Scientist: This site sets an awkward chemical problem. Greasy side chains sit close to arginines and lysines, partly on helices and partly on loops, so a binder has to cover oily surface without leaving charge unanswered. The target is a bacterial GTP cyclohydrolase 1 type 2 homolog, and the chain shown may be only one domain of it.

Target sequence: MTIQDVYNKIDQAAPFSLAMEFDNPGLLVGDPSEEVNGALVALDVTDEVISEAVSRGANLIVTHHPVIYSPLKRVTSDLLVWKLVRENLSVISAHTNLDIARGGVNDILAEKLALSGVETLPPDHMVRVGTVERGMTPPEFAYYVKRMLELPAVRYCDGGQAVERVAVCGGSGGSCLEEVIASGAQAFVTGDVKHSVMLEAVHRGITLIDAGHYGTEHHVLGYLSGLVRDALGGDAVAIARSDADPATVI

The binder is a small three-helix protein.

Starting binder sequence: SDEDLSPEEQQRELIFFIKIFRILIQQNKDEKYKKILDERVKNGITLKEKKALIAEYQEELDQ

This is the structural model for those sequences.
């Protein structure tokens, strides 16, 4: 099985053409014709994930976040790309295409929160909206999110409305606030929320929960690992043990 | 120095720098340099010639 076979399996489930225009998903390092000896799945490429891949004899890393966000003018020895090429490692990243895709990041996030009647929001169909089993106050909903996502903490601001209709967007979804308001949701669950976005949410009557970038996305790794395993027809796939939230909450 | 490397070491370095160059070309969507590199690899490029071509391209990107 080749790198191209893994790429094609991911493309079938989460078409790379779904990705936002600014995005850089796909085969970012490597040659599509190379045989896959083993694969490691992680949210990000890090020094620790590279070391783990080498120690396991894996030659493919599959991530959610692109190892190259913006076009490189230079590749110097301090960059992860340099290390990847030196170690003969390939990288495929499924990013906003996986956020948008059915069964991807945001569907899994909605499922983790036990939302029903889940639908996507225009224009990008990235944000999911659904209904909690029973209505909650904003503080009750914040505790619910913390519990359901198994997090040590969340940050939230109180929108002043009972919560029944909930929008979710994993990662840094604060820019989607207008879509959330237009949907009629009373609450929005996302990560990496700026102070100004929280002020706007309160002003507009939205309870906004910041459950962290890692906390809202990492559950997709099981799904992504399953796609890679199906492509390879075997057990030469693992989720990186070194995959971890870089942030610590005290 | 390239001259201090064995033939086998020179080949490994050549392969490495070709891969780096292809990544740069891909990320900048540069069809001109893609064609140049493909032709020179096909016709047999040395490690020294490859490093010179990369340096030229990097200088162009800095502009």
């Amino acid at each position: 099985m080749t790198i191209q076979d893994v790429y094609n399996k991911i493309d079938q489930a989460a078409p790379f053409s779904l990705a936002m225009e600014f995005d850089n998903p796909g085969l970012l390092v490597g040659d599509p014709s190379e045989e896959v000896n083993g694969a490691l799945v992680a949210l990000d490429v890090t020094d620790e994930v590279i070391s783990e891949a080498v120690s396991r004899g894996a030659n493919l890393i599959v991530t959610h976040h692109p190892v190259i966000y913006s076009p490189l003018k230079r590749v110097t020895s301090d960059l992860l790309v340099w290390k990847l090429v030196r170690e003969n490692l390939s990288v495929i990243s499924a990013h906003t295409n996986l956020d948008i895709a059915r069964g991807g990041v945001n569907d899994i996030l909605a499922e983790k929160l036990a939302l029903s009647g889940v639908e996507t929001l225009p224009p990008d169909h990235m944000v999911r909206v659904g209904t909690v089993e029973r209505g909650m106050t904003p503080p009750e909903f914040a505790y619910y999110v913390k519990r359901m996502l198994e997090l040590p903490a969340v940050r939230y601001c109180d929108g002043g409305q009972a919560v029944e209709r909930v929008a979710v967007c994993g990662g840094s979804g604060g820019s989607c606030l207008e879509e959330v308001i237009a949907s009629g949701a009373q609450a929005f669950v996302t990560g990496d929320v700026k102070h100004s976005v929280m002020l706007e949410a309160v002003h507009r009557g939205i309870t906004l929960i910041d459950a962290g970038h890692y906390g809202t996305e990492h559950h997709v790794l099981g799904y992504l690992s399953g796609l890679v395993r199906d492509a390879l027809g075997g057990d030469a796939v693992a989720i990186a043990r070194s995959d971890a939230d870089p942030a610590t909450v005290i | 120095s390239d001259e201090d490397l064995s033939p086998e070491e020179q080949q490994r370095e050549l392969i490495f720098f070709i891969k780096i160059f292809r990544i740069l070309i891909q990320q900048n969507k540069d069809e001109k340099y893609k064609k140049i590199l493909d032709e020179r690899v096909k016709n047999g490029i040395t490690l020294k010639e490859k490093k010179a071509l990369i340096a030229e391209y990097q200088e162009e990107l800095d502009q």

Colleague: One caution applies throughout. Nothing here was measured at the bench: the structures are computed, and so is every effect on binding. In the starting model, helix 1 lies along most of the site, while the end of helix 3 covers one edge. Helix 2 makes no steady contact with the target.

Scientist: Take F16Y+N28I first, both on helix 1. One substitution adds a hydroxyl to an aromatic ring, and the other swaps a polar side chain for a greasy one. How does the pair fare?

Colleague: It scores far below the starting design, so neither change is kept. In the starting model, the binder's F16 packs against the target's W82, V85 and R86, and the side chain of N28 hydrogen-bonds to the backbone of L72. With both changes the model no longer settles on a trustworthy complex, so there are no new contacts to interpret. A polar hydroxyl in a greasy contact, or the loss of N28's hydrogen bond, could plausibly be to blame, but the pair can't tell us which.

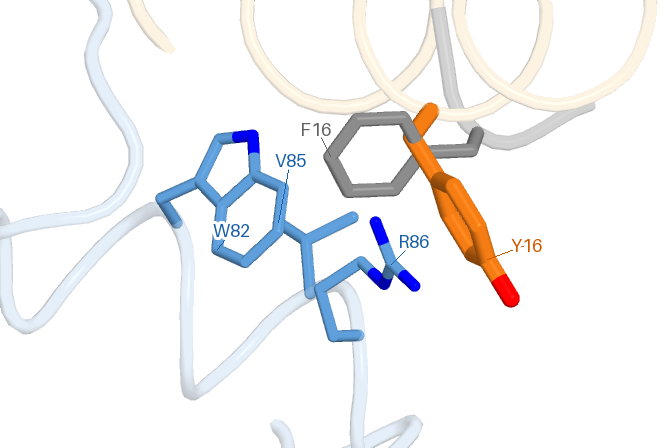
Close-up of F16Y beside the target's W82, V85 and R86, with the old side chain gray, the new one orange and the target's residues blue. These views use one predicted model apiece and draw its polar contacts as dashes; the text counts only contacts that most of the models share.

Scientist: Now L61Q, near the end of helix 3. It trades a greasy side chain for a polar one of roughly similar length.

Colleague: Predicted binding is weaker, and the starting design remains the working design. L61 packs on the target's K73, and its backbone also hydrogen-bonds to that residue. Q61 keeps only a marginal touch on K73. Presumably the polar amide is a poorer partner for the oily part of the lysine chain than leucine is.

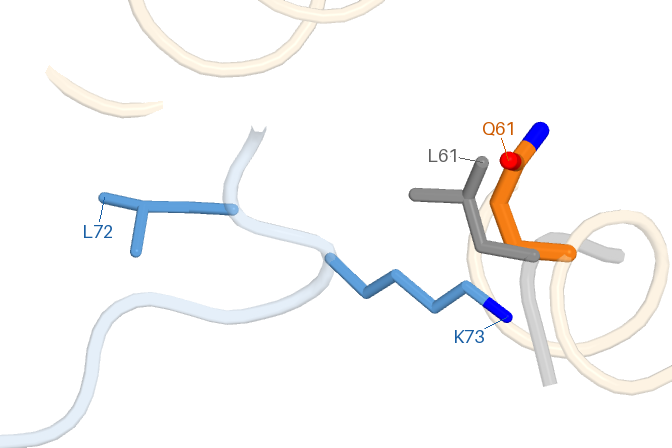
Close-up of L61Q beside the target's L72 and K73.

Scientist: Back to helix 1 for F16M, this time alone. Methionine is greasy and flexible, but it has no ring.

Colleague: It underperforms the working design in silico by a wide margin, and F16 stays. The phenylalanine's packing on W82, V85 and R86 gives way to a model with no dependable placement of the binder. Because this is a single substitution, the loss belongs to position 16. The likely inference is that greasiness alone isn't enough here and that the aromatic ring matters.

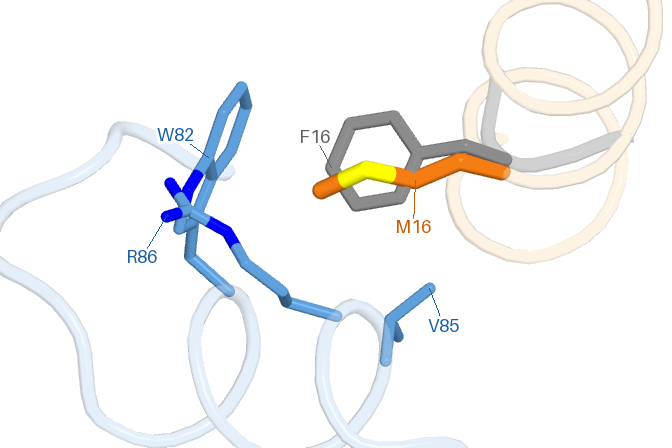
Close-up of F16M beside the target's W82, V85 and R86.

Scientist: What about I23L+Q58F? The first reshapes a greasy side chain on helix 1, and the second puts an aromatic ring on helix 3 in place of an amide.

Colleague: The pair scores below the working design and is set aside. I23 packs on the target's V29 and V81, whereas L23 shifts to I68. Q58 both hydrogen-bonds to and packs on R74, and F58 keeps only the packing. Two neighbors on helix 1 suffer as well: Q26 loses its hydrogen bond to the backbone of L27, and Q27 loses its bond to N24. Fewer polar contacts may explain the drop, though the round can't divide the blame between the two substitutions.

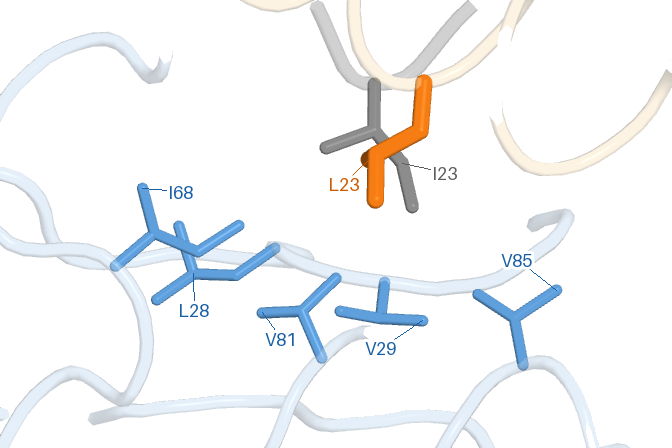
Close-up of I23L beside the target's L28, V29, I68, V81 and V85.

Scientist: Y33W is on helix 2, away from the target. It exchanges one aromatic side chain for a larger one.

Colleague: It outperforms the working design in silico, so W33 is carried forward. Neither Y33 nor W33 has a steady contact with the target, so the interface doesn't explain the gain. An effect within the binder itself is possible, but the contacts can't show it.

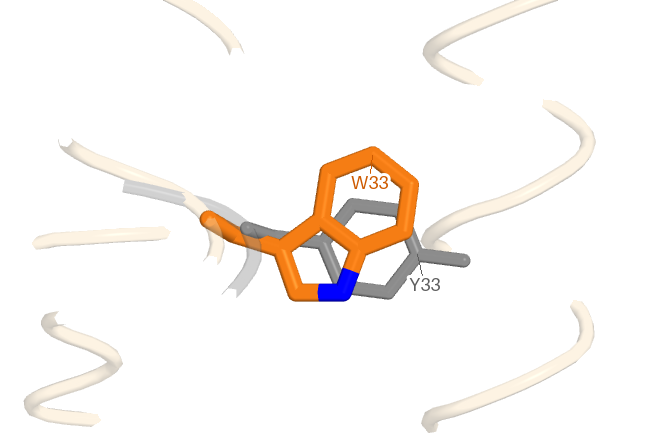
Close-up of Y33W, with no target residue close enough to be drawn.

Scientist: With W33 in place, position 61 comes up again as L61Y, which brings in a bulky aromatic ring with a hydroxyl.

Colleague: This one falls far below the working design, and L61 stays. The leucine's packing on K73 and its backbone hydrogen bond have no readable replacement, because the model can't place the complex with any confidence. Tyrosine is much larger than leucine, so crowding at this edge is a reasonable guess. Alongside L61Q, the result suggests that a greasy side chain of moderate size suits K73 best.

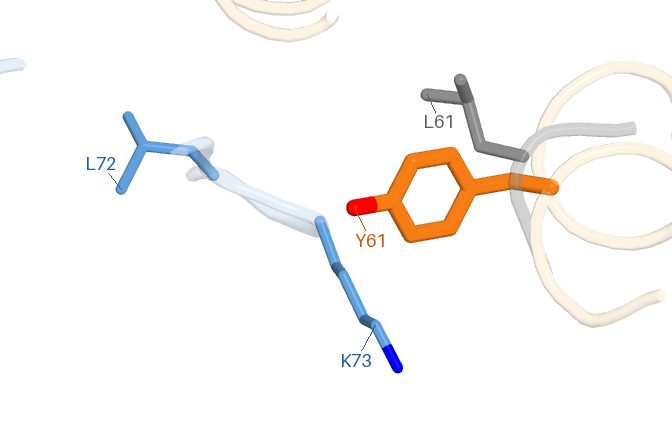
Close-up of L61Y beside the target's L72 and K73.

Scientist: Q27E on helix 1 is a subtle one. The size barely changes, but a neutral side chain becomes negative.

Colleague: Predicted binding is weaker, and Q27 is retained. What makes this instructive is that the contacts look intact: E27 still hydrogen-bonds to the target's N24 and packs on I68, and it even adds packing on P71. The contacts alone don't account for the drop. One inference is that a negative charge is costly beside greasy residues such as I68 and P71, where a neutral amide is easier to accommodate.

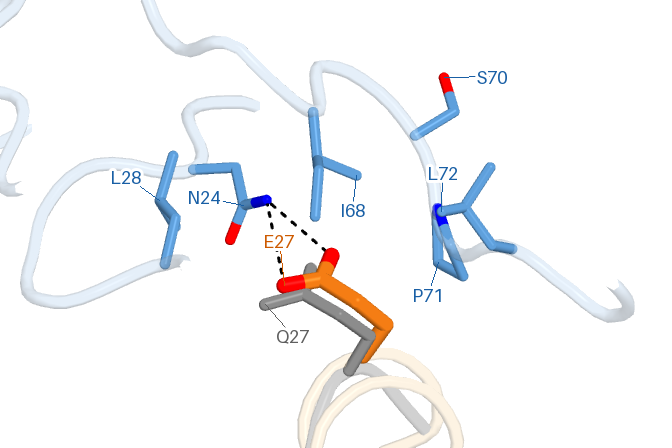
Close-up of Q27E beside the target's N24, L28, I68, S70, P71 and L72.

Scientist: E31K+Q58E moves charge around on two helices. Helix 2 gains a positive side chain, and helix 3 gains a negative one.

Colleague: The pair scores level with the working design, so it isn't adopted. Position 31 has no steady target contact before or after. Q58 packs on the target's R74, and so does E58. A negative side chain near an arginine sounds promising, yet no salt bridge appears in the model. The backbone hydrogen bond from L61 to K73 also disappears. With two substitutions made together, small opposing effects could be hidden.

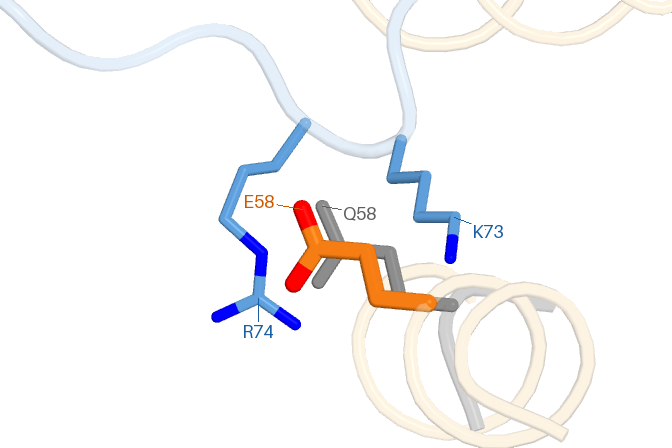
Close-up of Q58E beside the target's K73 and R74.

Scientist: Two neighboring aromatics on helix 1 change in F16W+F17Y. One becomes larger, and the other gains a hydroxyl.

Colleague: The double substitution lands far below the working design, and both phenylalanines stay. F16 packs on W82, V85 and R86, while F17 packs on W82. Once both are replaced, the model offers no reliable pose. Extra bulk at 16 or added polarity at 17 might be at fault, and the pair can't separate them. Still, every replacement tried at position 16 comes with a large predicted loss, and F16M shows that loss on its own.

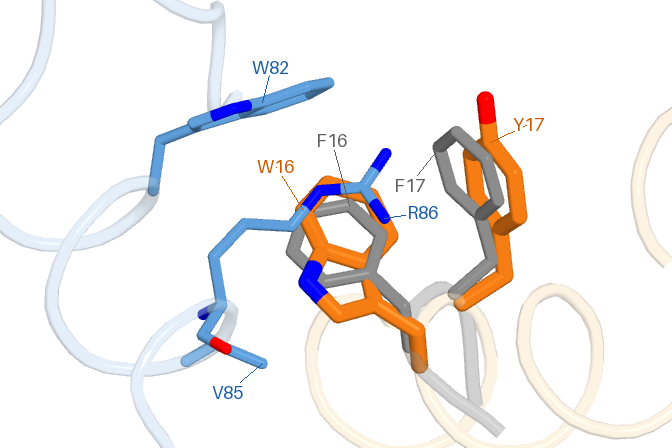
Close-up of F16W+F17Y beside the target's W82, V85 and R86.

Scientist: L24M, also on helix 1, keeps the side chain greasy but makes it longer and more flexible.

Colleague: There is no real difference in predicted binding, and the working design keeps L24. The leucine packs on the target's L72, K73, R74 and V75. M24 holds on to K73 and V75 only, and L61's backbone hydrogen bond to K73 is lost too. The model seems to tolerate the narrower contact, perhaps because methionine is still greasy and of similar size.

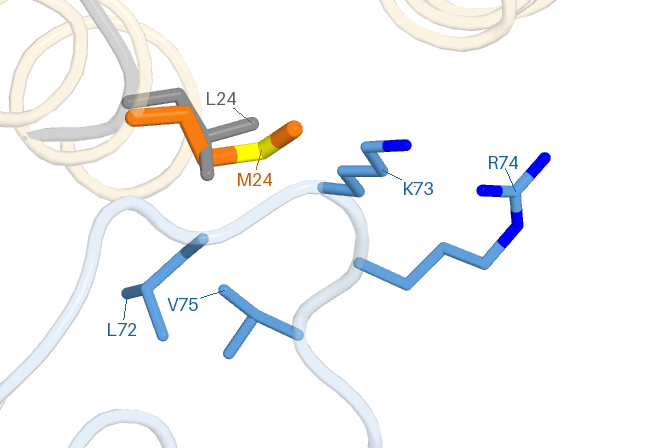
Close-up of L24M beside the target's L72, K73, R74 and V75.

Scientist: D62L, close to the end of helix 3, replaces a negative charge with a greasy side chain.

Colleague: It underperforms the working design in silico, so D62 remains. The aspartate forms a salt bridge with the target's R74. L62 packs on K73 instead, leaving that charge pair broken. The simplest inference is that the new greasy contact doesn't repay the loss of a negative partner for the arginine.

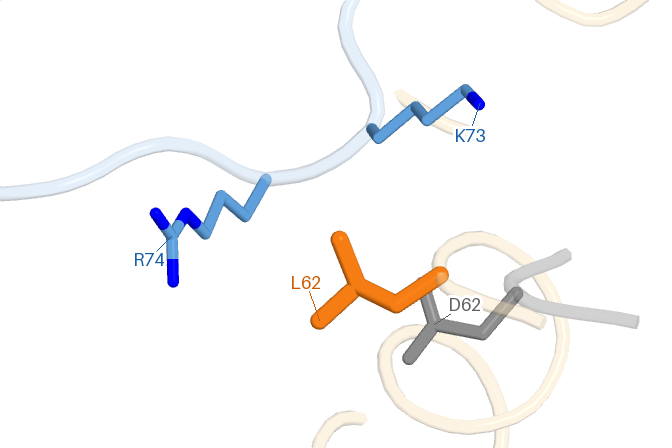
Close-up of D62L beside the target's K73 and R74.

Scientist: Position 24 again, with L24T. Threonine is shorter than leucine and carries a hydroxyl.

Colleague: Predicted binding is much weaker, and L24 stays. Where leucine packs along L72, K73, R74 and V75, T24 only grazes L72 and V75. L61's backbone hydrogen bond to K73 is missing as well, but L24M loses that bond too and still holds level, so it is unlikely to be the main cause. Threonine is probably too small and too polar to cover this greasy stretch.

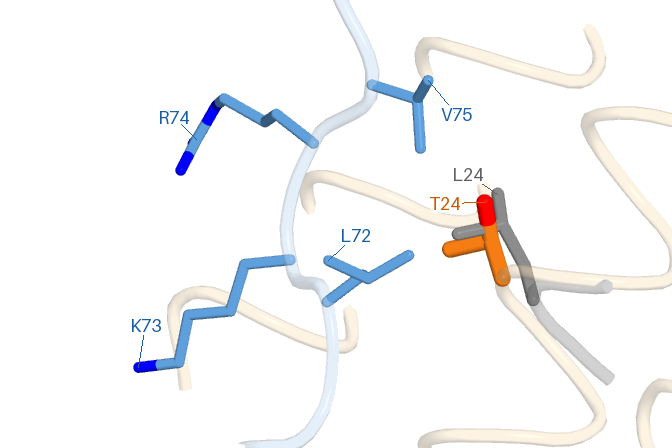
Close-up of L24T beside the target's L72, K73, R74 and V75.

Scientist: I18T makes a similar kind of exchange, greasy for small and polar, but at a helix 1 position that doesn't face the target.

Colleague: It scores above the working design, and T18 joins W33 in the new one. Neither I18 nor T18 makes a steady target contact, and L61's backbone hydrogen bond to K73 is lost along the way. Nothing at the interface explains the improvement. It does show that the same type of side chain can have very different predicted effects at positions 18 and 24.

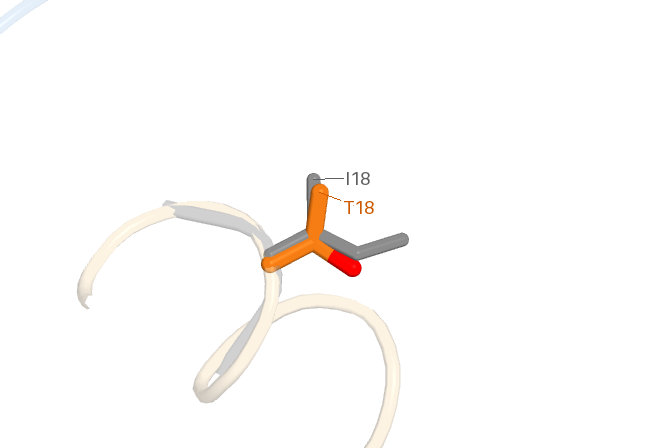
Close-up of I18T, with no target residue close enough to be drawn.

Scientist: N28Y+K50L pairs a helix 1 position that touches the target with a helix 3 position that doesn't. What does the model say?

Colleague: Predicted binding is stronger, and both substitutions are carried forward. N28 hydrogen-bonds through its side chain to the backbone of L72. Y28 keeps a hydrogen bond there and also packs on P71 and L72. Nearby, Q27 gains packing on P71, and Q58 gains a hydrogen bond to the backbone of K73. Position 50 has no steady target contact either way. Tyrosine plausibly helps by offering a ring and a polar group together, but L50 can't be ruled out as a contributor.

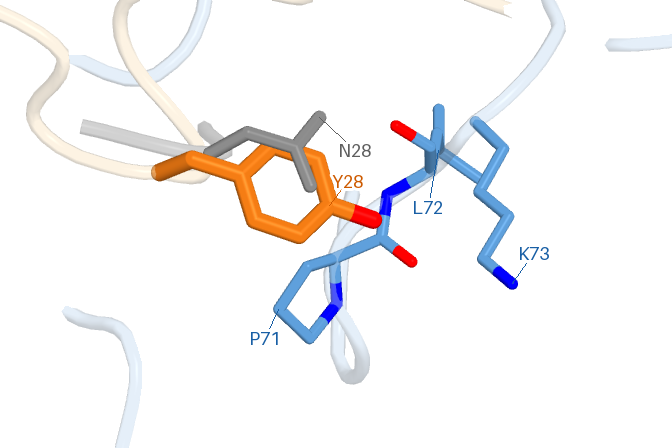
Close-up of N28Y beside the target's P71, L72 and K73.

Scientist: Then Q27Y, right beside the new Y28. Would an aromatic ring suit this position too?

Colleague: It scores far below the working design, so Q27 stays. Q27 hydrogen-bonds to the target's N24 and packs on I68 and P71. Y27 has no steady target contact, and the binder settles in a different pose altogether. Tyrosine's greater bulk may not fit where glutamine does. Since the whole pose changes, that remains a cautious inference.

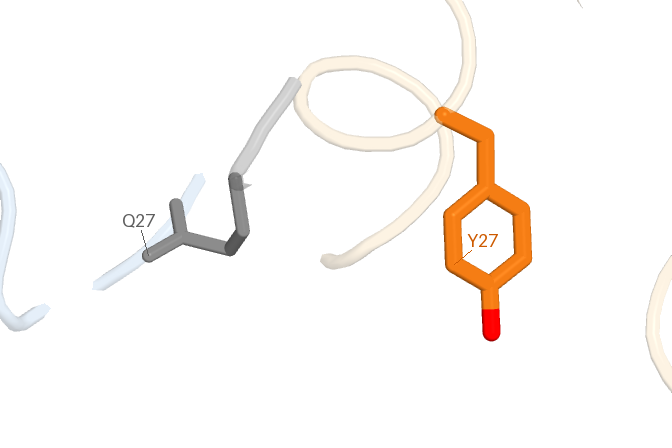
Close-up of Q27Y, with the old binder laid onto the new pose and no target residue close enough to be drawn.

Scientist: So which design stands as the overall best?

Colleague: The one carrying I18T+N28Y+Y33W+K50L. It scores far above the starting design, and its modelled interface is confident.

Final binder sequence: SDEDLSPEEQQRELIFFTKIFRILIQQYKDEKWKKILDERVKNGITLKELKALIAEYQEELDQ

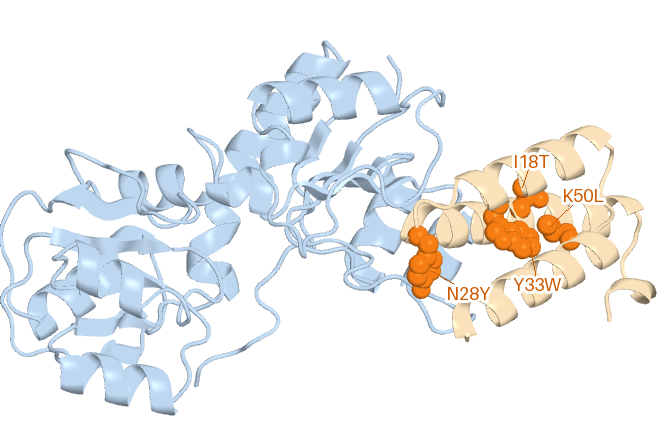
The whole final complex, with the target pale blue, the binder pale orange and the side chains that differ from the start shown as orange spheres.

Scientist: What does this target want from a binder, then?

Colleague: The predictions favor a helix 1 that is greasy where it meets greasy surface and polar at chosen points. Position 16 wants phenylalanine, facing W82, V85 and R86; no replacement tried there holds up, though only methionine was tested alone. Position 24 wants a greasy side chain of leucine's or methionine's size along L72 to V75, not a small polar one. Position 27 favors neutral glutamine, which reaches N24 while packing on I68 and P71; a negative charge or a bulky ring is predicted to cost binding. At 28, tyrosine looks favorable against P71 and L72, with the doubt that it arrived alongside K50L.

On helix 3, position 61 favors leucine against K73 over a polar amide or a large ring, and position 62 favors a negative charge to pair with R74. The binder's E13 with R86, K19 with N88 and V85, and I20 with V75 and V85 also belong to the modelled interface, but none of them was varied, so their importance is untested.

Scientist: And what should a designer avoid?

Colleague: Avoid trading a matched charge for grease, as in D62L, or judging a substitution by its contacts alone. Q27E keeps its contacts and still scores lower, while Y33W and I18T touch nothing on the target and score higher. The predictions favor testing positions behind the interface too, even when the reason for a gain stays unclear.